# Nanobody variants against a helix-turn-helix protein from Eubacteriales

The target is a helix-turn-helix protein from Eubacteriales.

Target sequence: MNYKLNTELIKSKMLQKGYSITKLASISQISKSTAARAVKGQGTPRPKTIYKISKSLDIDIKEITL

Starting nanobody, numbered sequentially along the chain: QVQLQESGGGLVQPGGSLRLSCAASGFTFSSYLMSWVRQAPGEGREWVSSISDDGRFTYYADSVKGRFTIARDNVKNTLYLLMDSLKSDDTAVYYCARPDVEGTDFKVSWGQGTQVTVSS

Computed backbone of the complex, before any changes:
Amino acid sequence: MNYKLNTELIKSKMLQKGYSITKLASISQISKSTAARAVKGQGTPRPKTIYKISKSLDIDIKEITL
Amino acid sequence: QVQLQESGGGLVQPGGSLRLSCAASGFTFSSYLMSWVRQAPGEGREWVSSISDDGRFTYYADSVKGRFTIARDNVKNTLYLLMDSLKSDDTAVYYCARPDVEGTDFKVSWGQGTQVTVSS
């Protein structure tokens, strides 16, 4: 199953929270490169990674994917 | 290079309306999510609203929902913020913002801001 992230919502939440990629990675407990790819919409993130980012950005899991 | 130029700010009475504009150049405007962010005197920046690259999805801070409308014109490369039912708490400098990721960096390109003052 290939998930497509709502990267515009993710970027909007990062702006709202004042997060860098490094901060997002740290809070989400994922690598900086994994966080960057997710925010750019590159690759096919695993469900666990999607969940971690959704929790870090306070995004409902139903909203973070298209 | 990215250039963002806000306009349309001014002095308005409570309950009044304003329309802010942001003229964008130096990048493919229609490929980017755009945002409005405001900063009241002595405070940090507060995100107000964002709009998707094609204009189909809009997002608002709770403090402005129902009163503010974000819009874009991808032919004219212009971002708008329609502000209705203005309150004194809306007094701030309003910035046009283009958030983006370059490499592994989340970067925001900012305009110079336009002052909105709501006072009786």

All structures and binding outcomes here are computed predictions, not measurements.

## L33K

Leu33, in the binder's CDR1, rests against target Glu8 in the starting design, which is the first reference. The modeled complex suggests that L33K greatly loosens binding. The variant cannot be placed reliably on the target. Although lysine could in principle pair with glutamate, this position probably needs leucine's nonpolar bulk.

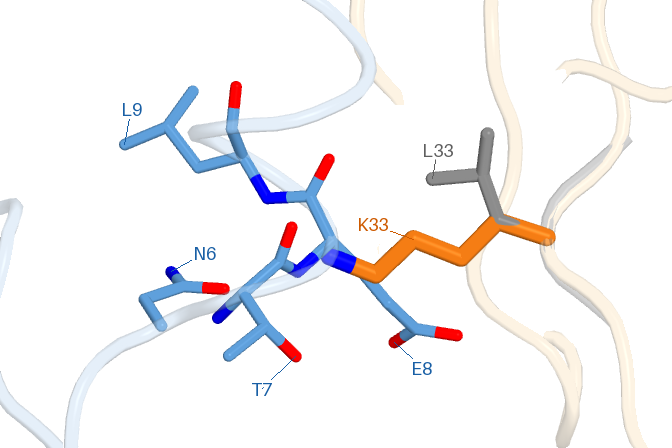
L33K laid onto the reference pose, with the old side chain in gray, the new one in orange and target Asn6, Thr7, Glu8 and Leu9 in blue. Here and below, any dashes link polar atoms that lie close in one sampled model; a bond that most other predictions lack is treated as absent in the text.

## F106V

The binder's Phe106, in CDR3, nestles among target Lys11, Met14, Leu15 and Ile21. F106V pushes predicted binding sharply downward. No dependable binding arrangement emerges, likely because valine is too short to cover the largely nonpolar patch that the ring spans.

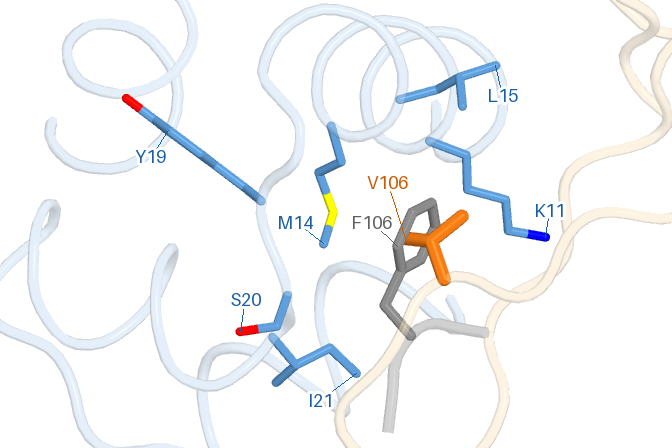
F106V with target Lys11, Met14, Leu15, Tyr19 and Ile21.

## S50Y and Y59N

In the binder's CDR2, Ser50 hydrogen-bonds to target Ser12, and Tyr59 lies against target Leu9. All told, the variant with S50Y and Y59N is predicted to bind more weakly.

Tyr50 meets Leu9 and Ser12 without the hydrogen bond, while Asn59 has no lasting partner. Binder Leu33 and Pro99 gain contacts with target Lys11 and Leu15, respectively, but binder Val101 loses target Ile21. The missing hydrogen bond and the loss of Tyr59 are both plausible costs, and their effects cannot be separated.

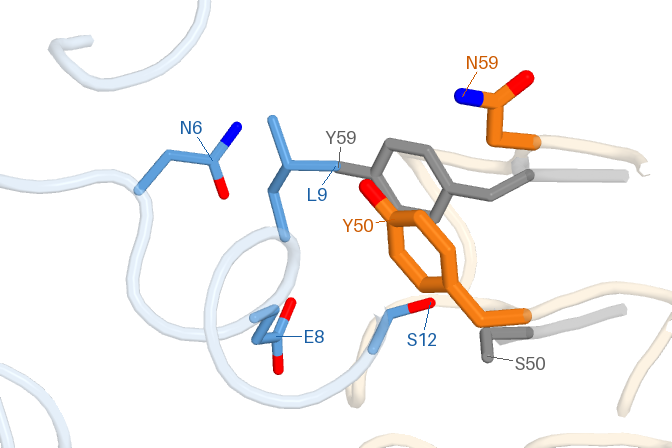
S50Y and Y59N with target Asn6, Glu8, Leu9 and Ser12.

## V108L

Val108, in the binder's CDR3, touches target Leu15. In terms of predicted binding, V108L makes the binder inferior to the reference. Leu108 still reaches Leu15 and binder Pro99 joins it, but the binder's framework residue Val37 loses that contact. The longer side chain may disturb how its neighbors fit around the target leucine.

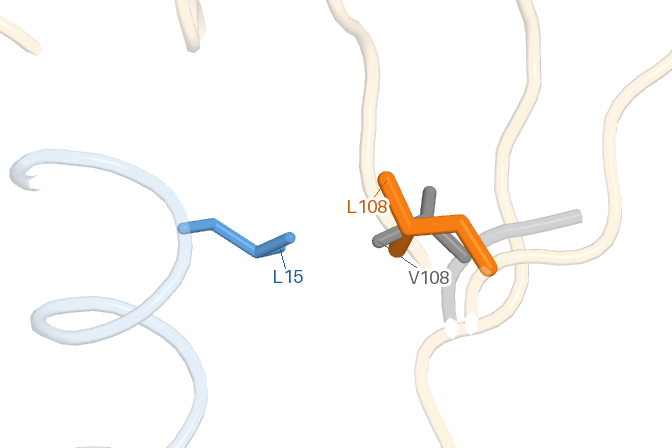
V108L with target Leu15.

## D105E

The binder's Asp105, in CDR3, only grazes target Ile21 and Lys32. Carrying D105E, the binder is expected to outperform the reference in binding, and this variant becomes the new reference.

Glu105, with the same charge on a longer side chain, forms a salt bridge with Lys32. That pairing may help, although the gain could also come from removing an aspartate that suits this loop position poorly.

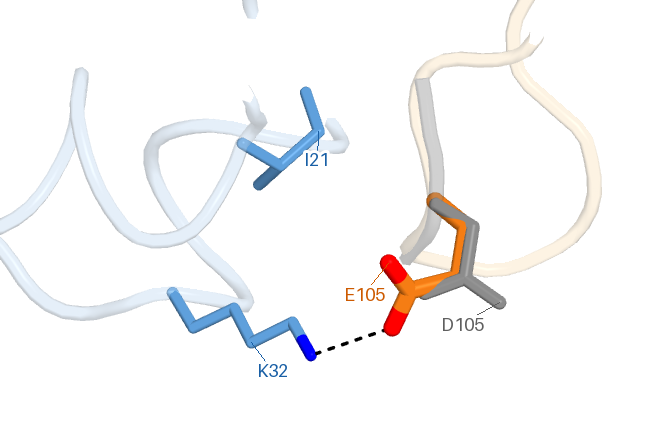
D105E with target Ile21 and Lys32.

## V101Y

In the reference, Val101 of the binder's CDR3 sits against target Val39 and Lys40. In this binder, V101Y severely reduces predicted binding. The model finds no convincing way to seat the variant, which suggests that a site suited to compact valine cannot accommodate a tyrosine ring.

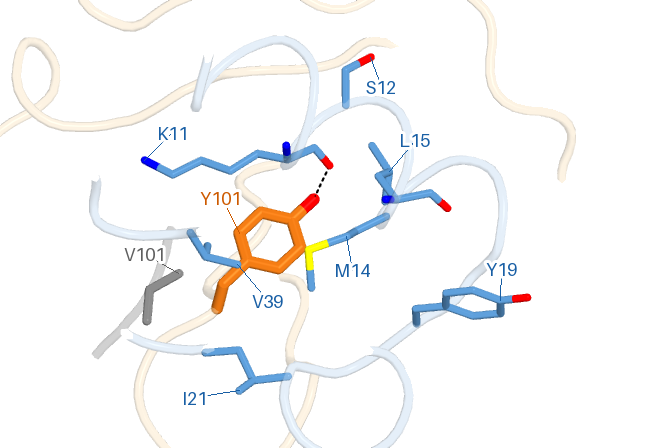
V101Y with target residues including Lys11, Met14, Leu15, Ile21 and Val39.

## S35W and V108I

Binder Ser35, in CDR1, just brushes target Leu15, which binder Val108 contacts directly. The modeled complex suggests that S35W with V108I greatly loosens binding relative to the reference. The variant's placement on the target is uncertain. Crowding by the large tryptophan is a reasonable guess, but isoleucine also adds bulk near Leu15, and neither mutation can be blamed alone.

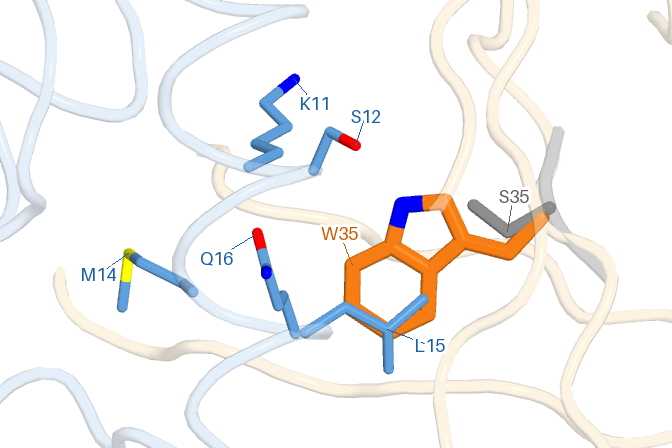
S35W laid onto the reference pose, with target Lys11, Ser12, Met14, Leu15 and Gln16.

## D53K

Asp53, in the binder's CDR2, touches target Glu8 and makes a backbone hydrogen bond to it, bringing two negative charges close together. D53K pushes predicted binding strongly upward, so the reference now carries both D105E and D53K.

Lys53 preserves the contact and the backbone hydrogen bond. No salt bridge appears, so the likeliest explanation is relief of charge repulsion, perhaps aided by a more diffuse attraction to Glu8.

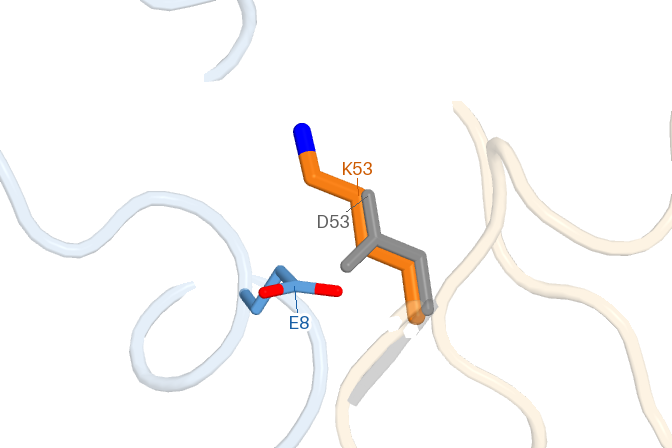
D53K with target Glu8.

## S35M

The binder's small Ser35 makes only glancing contact with target Leu15. All told, the S35M variant is predicted to bind far more weakly.

Met35 reaches target Lys11, Ser12 and Leu15, while binder Leu33 picks up Lys11 and binder Trp47 picks up Ser12. However, binder Lys53 no longer lies snugly against target Glu8, and binder Trp110 loses Leu15. Methionine seems to win its contacts by wedging into a space too small for it.

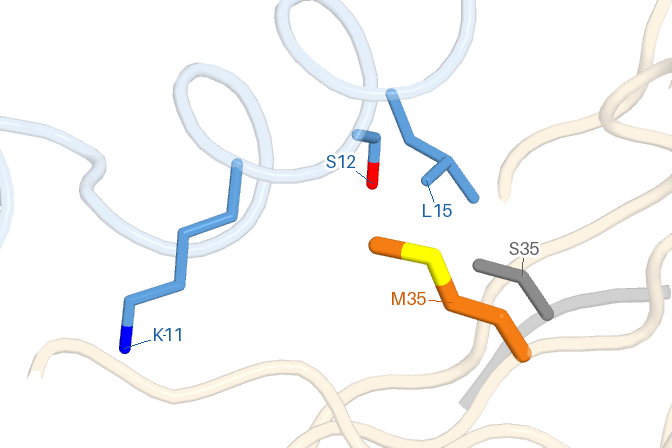
S35M with target Lys11, Ser12 and Leu15.

## L33A

L33A trims the binder leucine that leans on target Glu8 down to a methyl group. In terms of predicted binding, this makes the binder far inferior to the reference. Ala33 still touches Glu8, so the contacts alone do not explain the drop. Taken with L33K, the result suggests that both size and nonpolar character matter here.

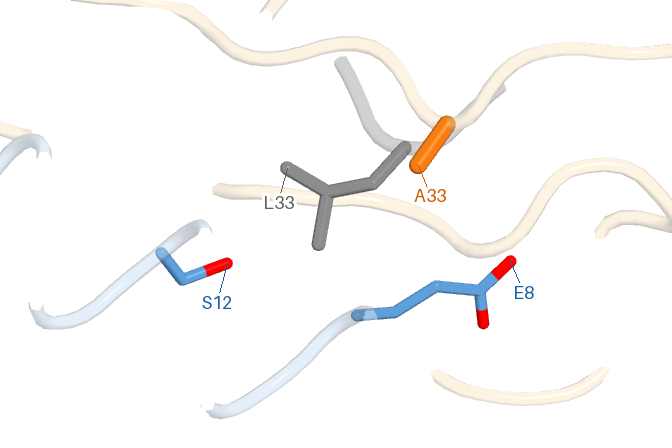
L33A with target Glu8 and Ser12.

## K53R

Binder Lys53 lies against target Glu8 and holds it through a backbone hydrogen bond. Carrying K53R, the binder is expected to roughly match the reference in binding, and lysine stays. Arg53 reproduces both interactions, consistent with a site that cares more about charge than about the shape of the charged group.

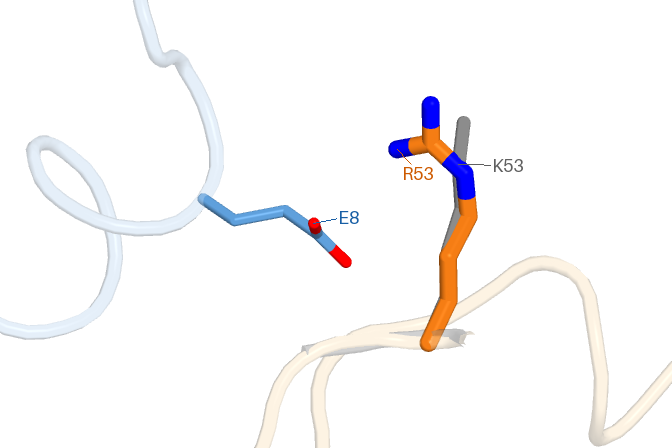
K53R with target Glu8.

## Y32L

Tyr32, in the binder's CDR1, has only marginal contact with target Glu8. In this binder, Y32L reduces predicted binding. Leu32 is just as peripheral, and a salt bridge even appears between binder Asp100 and target Lys11. These contacts do not account for the loss; the aromatic ring may help support the binder's own loops.

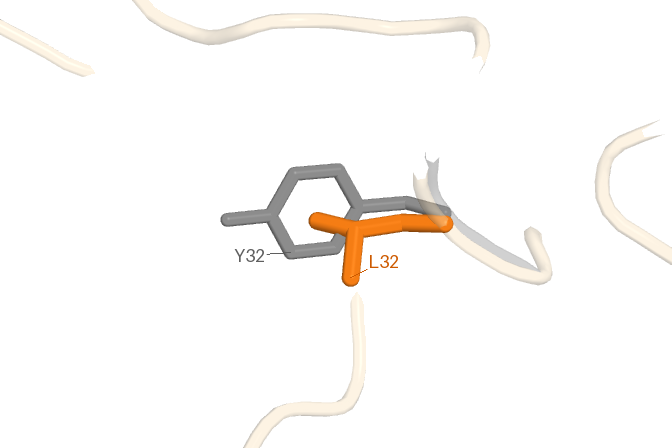
Y32L, with no target residue near enough to be drawn.

## K53H and P99Q

Binder Lys53 engages target Glu8, while Pro99 in CDR3 skims target Lys11 and Leu15. The modeled complex suggests that K53H with P99Q greatly loosens binding relative to the reference.

His53 keeps the Glu8 interactions and adds a hydrogen bond. Gln99 hydrogen-bonds to the Lys11 backbone and touches Leu15. Meanwhile, binder Ser50 loses its bond to target Ser12, and binder Phe106 loses Leu15. The new bonds apparently fail to repay this disruption, for which either mutation could be responsible.

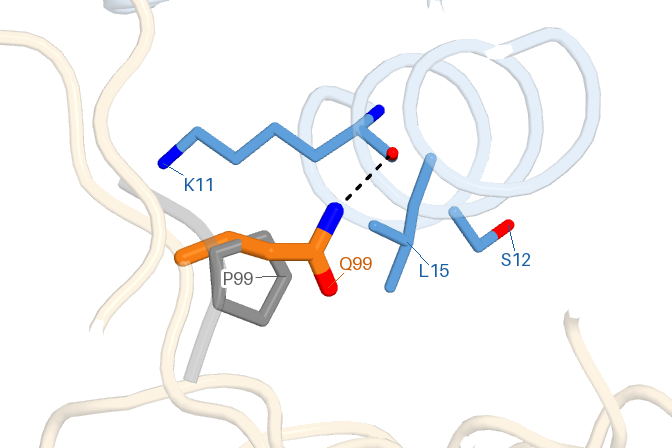
P99Q with target Lys11, Ser12 and Leu15.

## V108L in the D53K and D105E background

Binder Val108 still contacts target Leu15 in the current reference. V108L pushes predicted binding downward, as it does in the starting design.

Leu108 retains Leu15, and binder Pro99 and Leu33 gain target Leu15 and Lys11, respectively. Yet binder Val37 and Trp110 both lose Leu15, and binder Lys53 loses its close fit against target Glu8. The loss of the Val37 contact in both backgrounds supports the idea that leucine crowds this cluster.

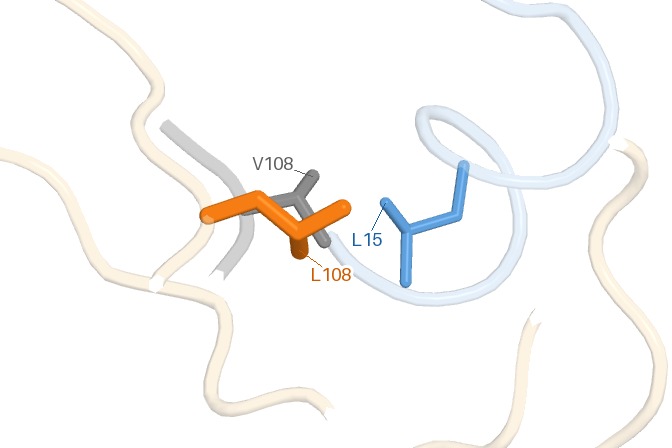
V108L beside target Leu15.

## T104D

Thr104, in the binder's CDR3, rests on target Lys32 and Ala36. All told, the T104D variant is predicted to bind about as well as the reference, and it is not carried forward.

Asp104 keeps Ala36, gives up Lys32 and forms a salt bridge with target Lys40. Binder Asp100 also pairs with target Lys11. The lost contact and the cost of stripping water from charged groups may offset these ion pairs.

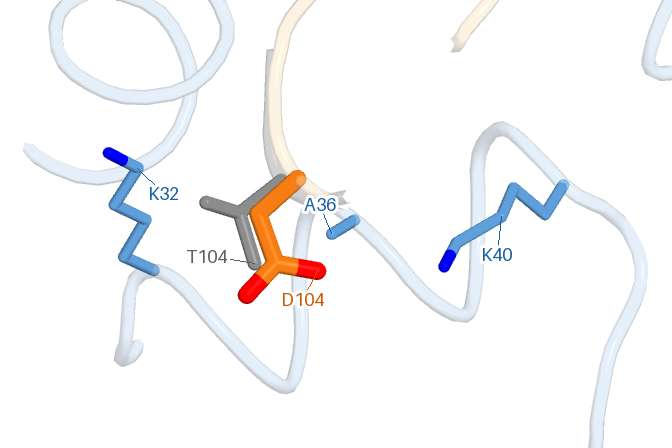
T104D with target Lys32, Ala36 and Lys40.

## S52T and F57S

In the binder's CDR2, Ser52 scarcely reaches target Glu8, and Phe57 has no consistent target partner. In terms of predicted binding, S52T with F57S makes the binder superior to the reference, and both mutations are carried forward.

Thr52 now sits against Glu8, while Ser57 remains unengaged. Binder Leu33 gains target Ser12, and binder Trp110 loses target Leu15. Threonine's extra methyl group may improve the fit, but an indirect contribution from F57S cannot be excluded.

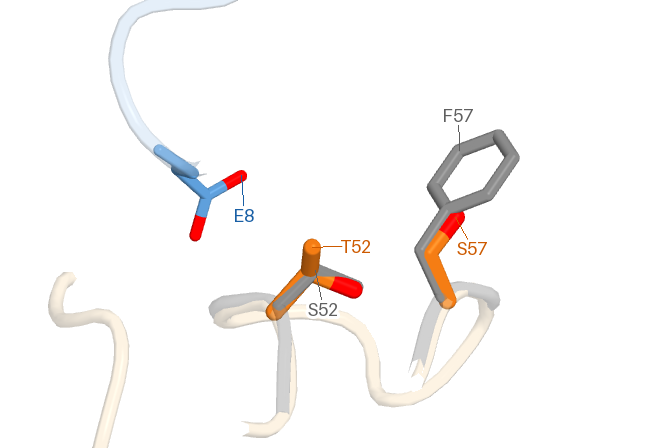
S52T and F57S with target Glu8.

## E105T

Binder Glu105 forms a salt bridge with target Lys32. Carrying E105T, the binder is expected to roughly match the reference in binding, so glutamate stays.

Thr105 lacks the bridge and only grazes target Ile21. The ion pair therefore seems dispensable in this background, and the earlier benefit of D105E may owe something to simply replacing aspartate.

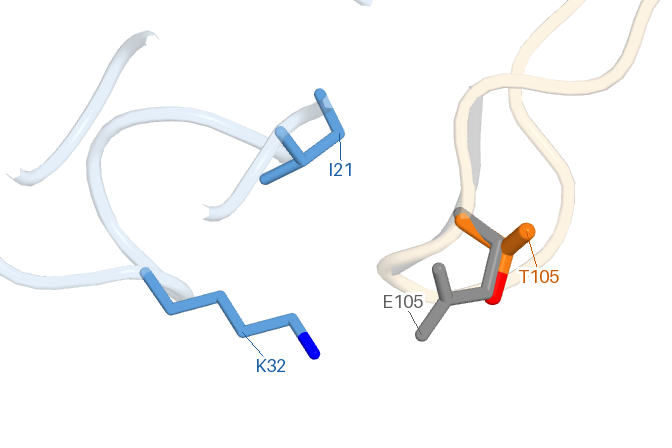
E105T with target Ile21 and Lys32.

## K53N and G103Q

Binder Lys53 and the CDR3 residue Gly103 make backbone hydrogen bonds to target Glu8 and Lys40, respectively. In this binder, K53N with G103Q reduces predicted binding, leaving the reference unchanged.

Both bonds persist and Asn53 still touches Glu8, so the contacts offer no explanation. Losing the positive charge at position 53 or glycine's backbone freedom at 103 could each contribute.

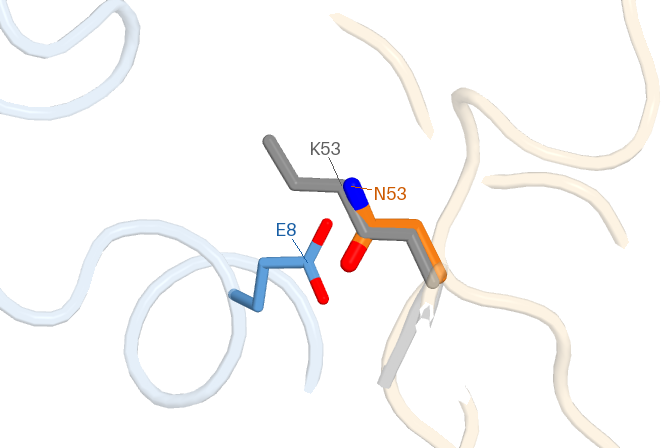
K53N with target Glu8.

## The design with S52T, D53K, F57S and D105E

The best variant of the series carries these four mutations. Its interface is modeled with confidence, and its predicted binding is far better than that of the starting nanobody.

Final sequence: QVQLQESGGGLVQPGGSLRLSCAASGFTFSSYLMSWVRQAPGEGREWVSSITKDGRSTYYADSVKGRFTIARDNVKNTLYLLMDSLKSDDTAVYYCARPDVEGTEFKVSWGQGTQVTVSS

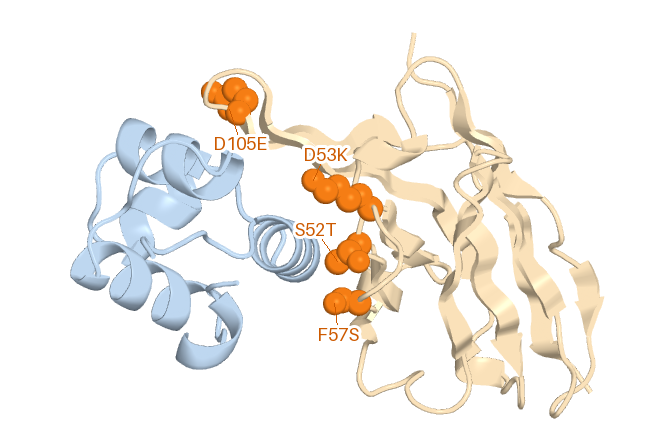
The whole final complex, with the target in pale blue, the binder in pale orange and the side chains that differ from the start as orange spheres.

## What this target wants from a binder

The predictions favor a closely fitted nonpolar cluster around the target's helical residue Leu15, supplied by binder Val37, Trp47, Phe106 and Val108. Phenylalanine is strongly preferred to valine at 106, while valine beats leucine at 108. Binder position 35 does best kept small, and compact Val101 suits the surface formed by target Ile21, Val39 and Lys40.

Around target Glu8, the models favor leucine at binder position 33 and lysine or arginine at 53. Binder Thr52 and Ser57 are favored as a pair, and Tyr32 is preferred to leucine despite its slight contact. Binder Ser50, Tyr59 and Gly103 engage target Ser12, Leu9 and Lys40, respectively, although the case for keeping them rests on paired mutations. Binder positions 104 and 105 are more permissive, accepting threonine or aspartate at the former and glutamate or threonine at the latter.

The predictions argue against a negative charge at binder position 53, against shrinking Leu33 or Phe106, against lysine at 33, and against extra bulk at 35, 101 or 108. They also give little reason to pursue an added salt bridge or hydrogen bond at the expense of the existing fit around target Leu15.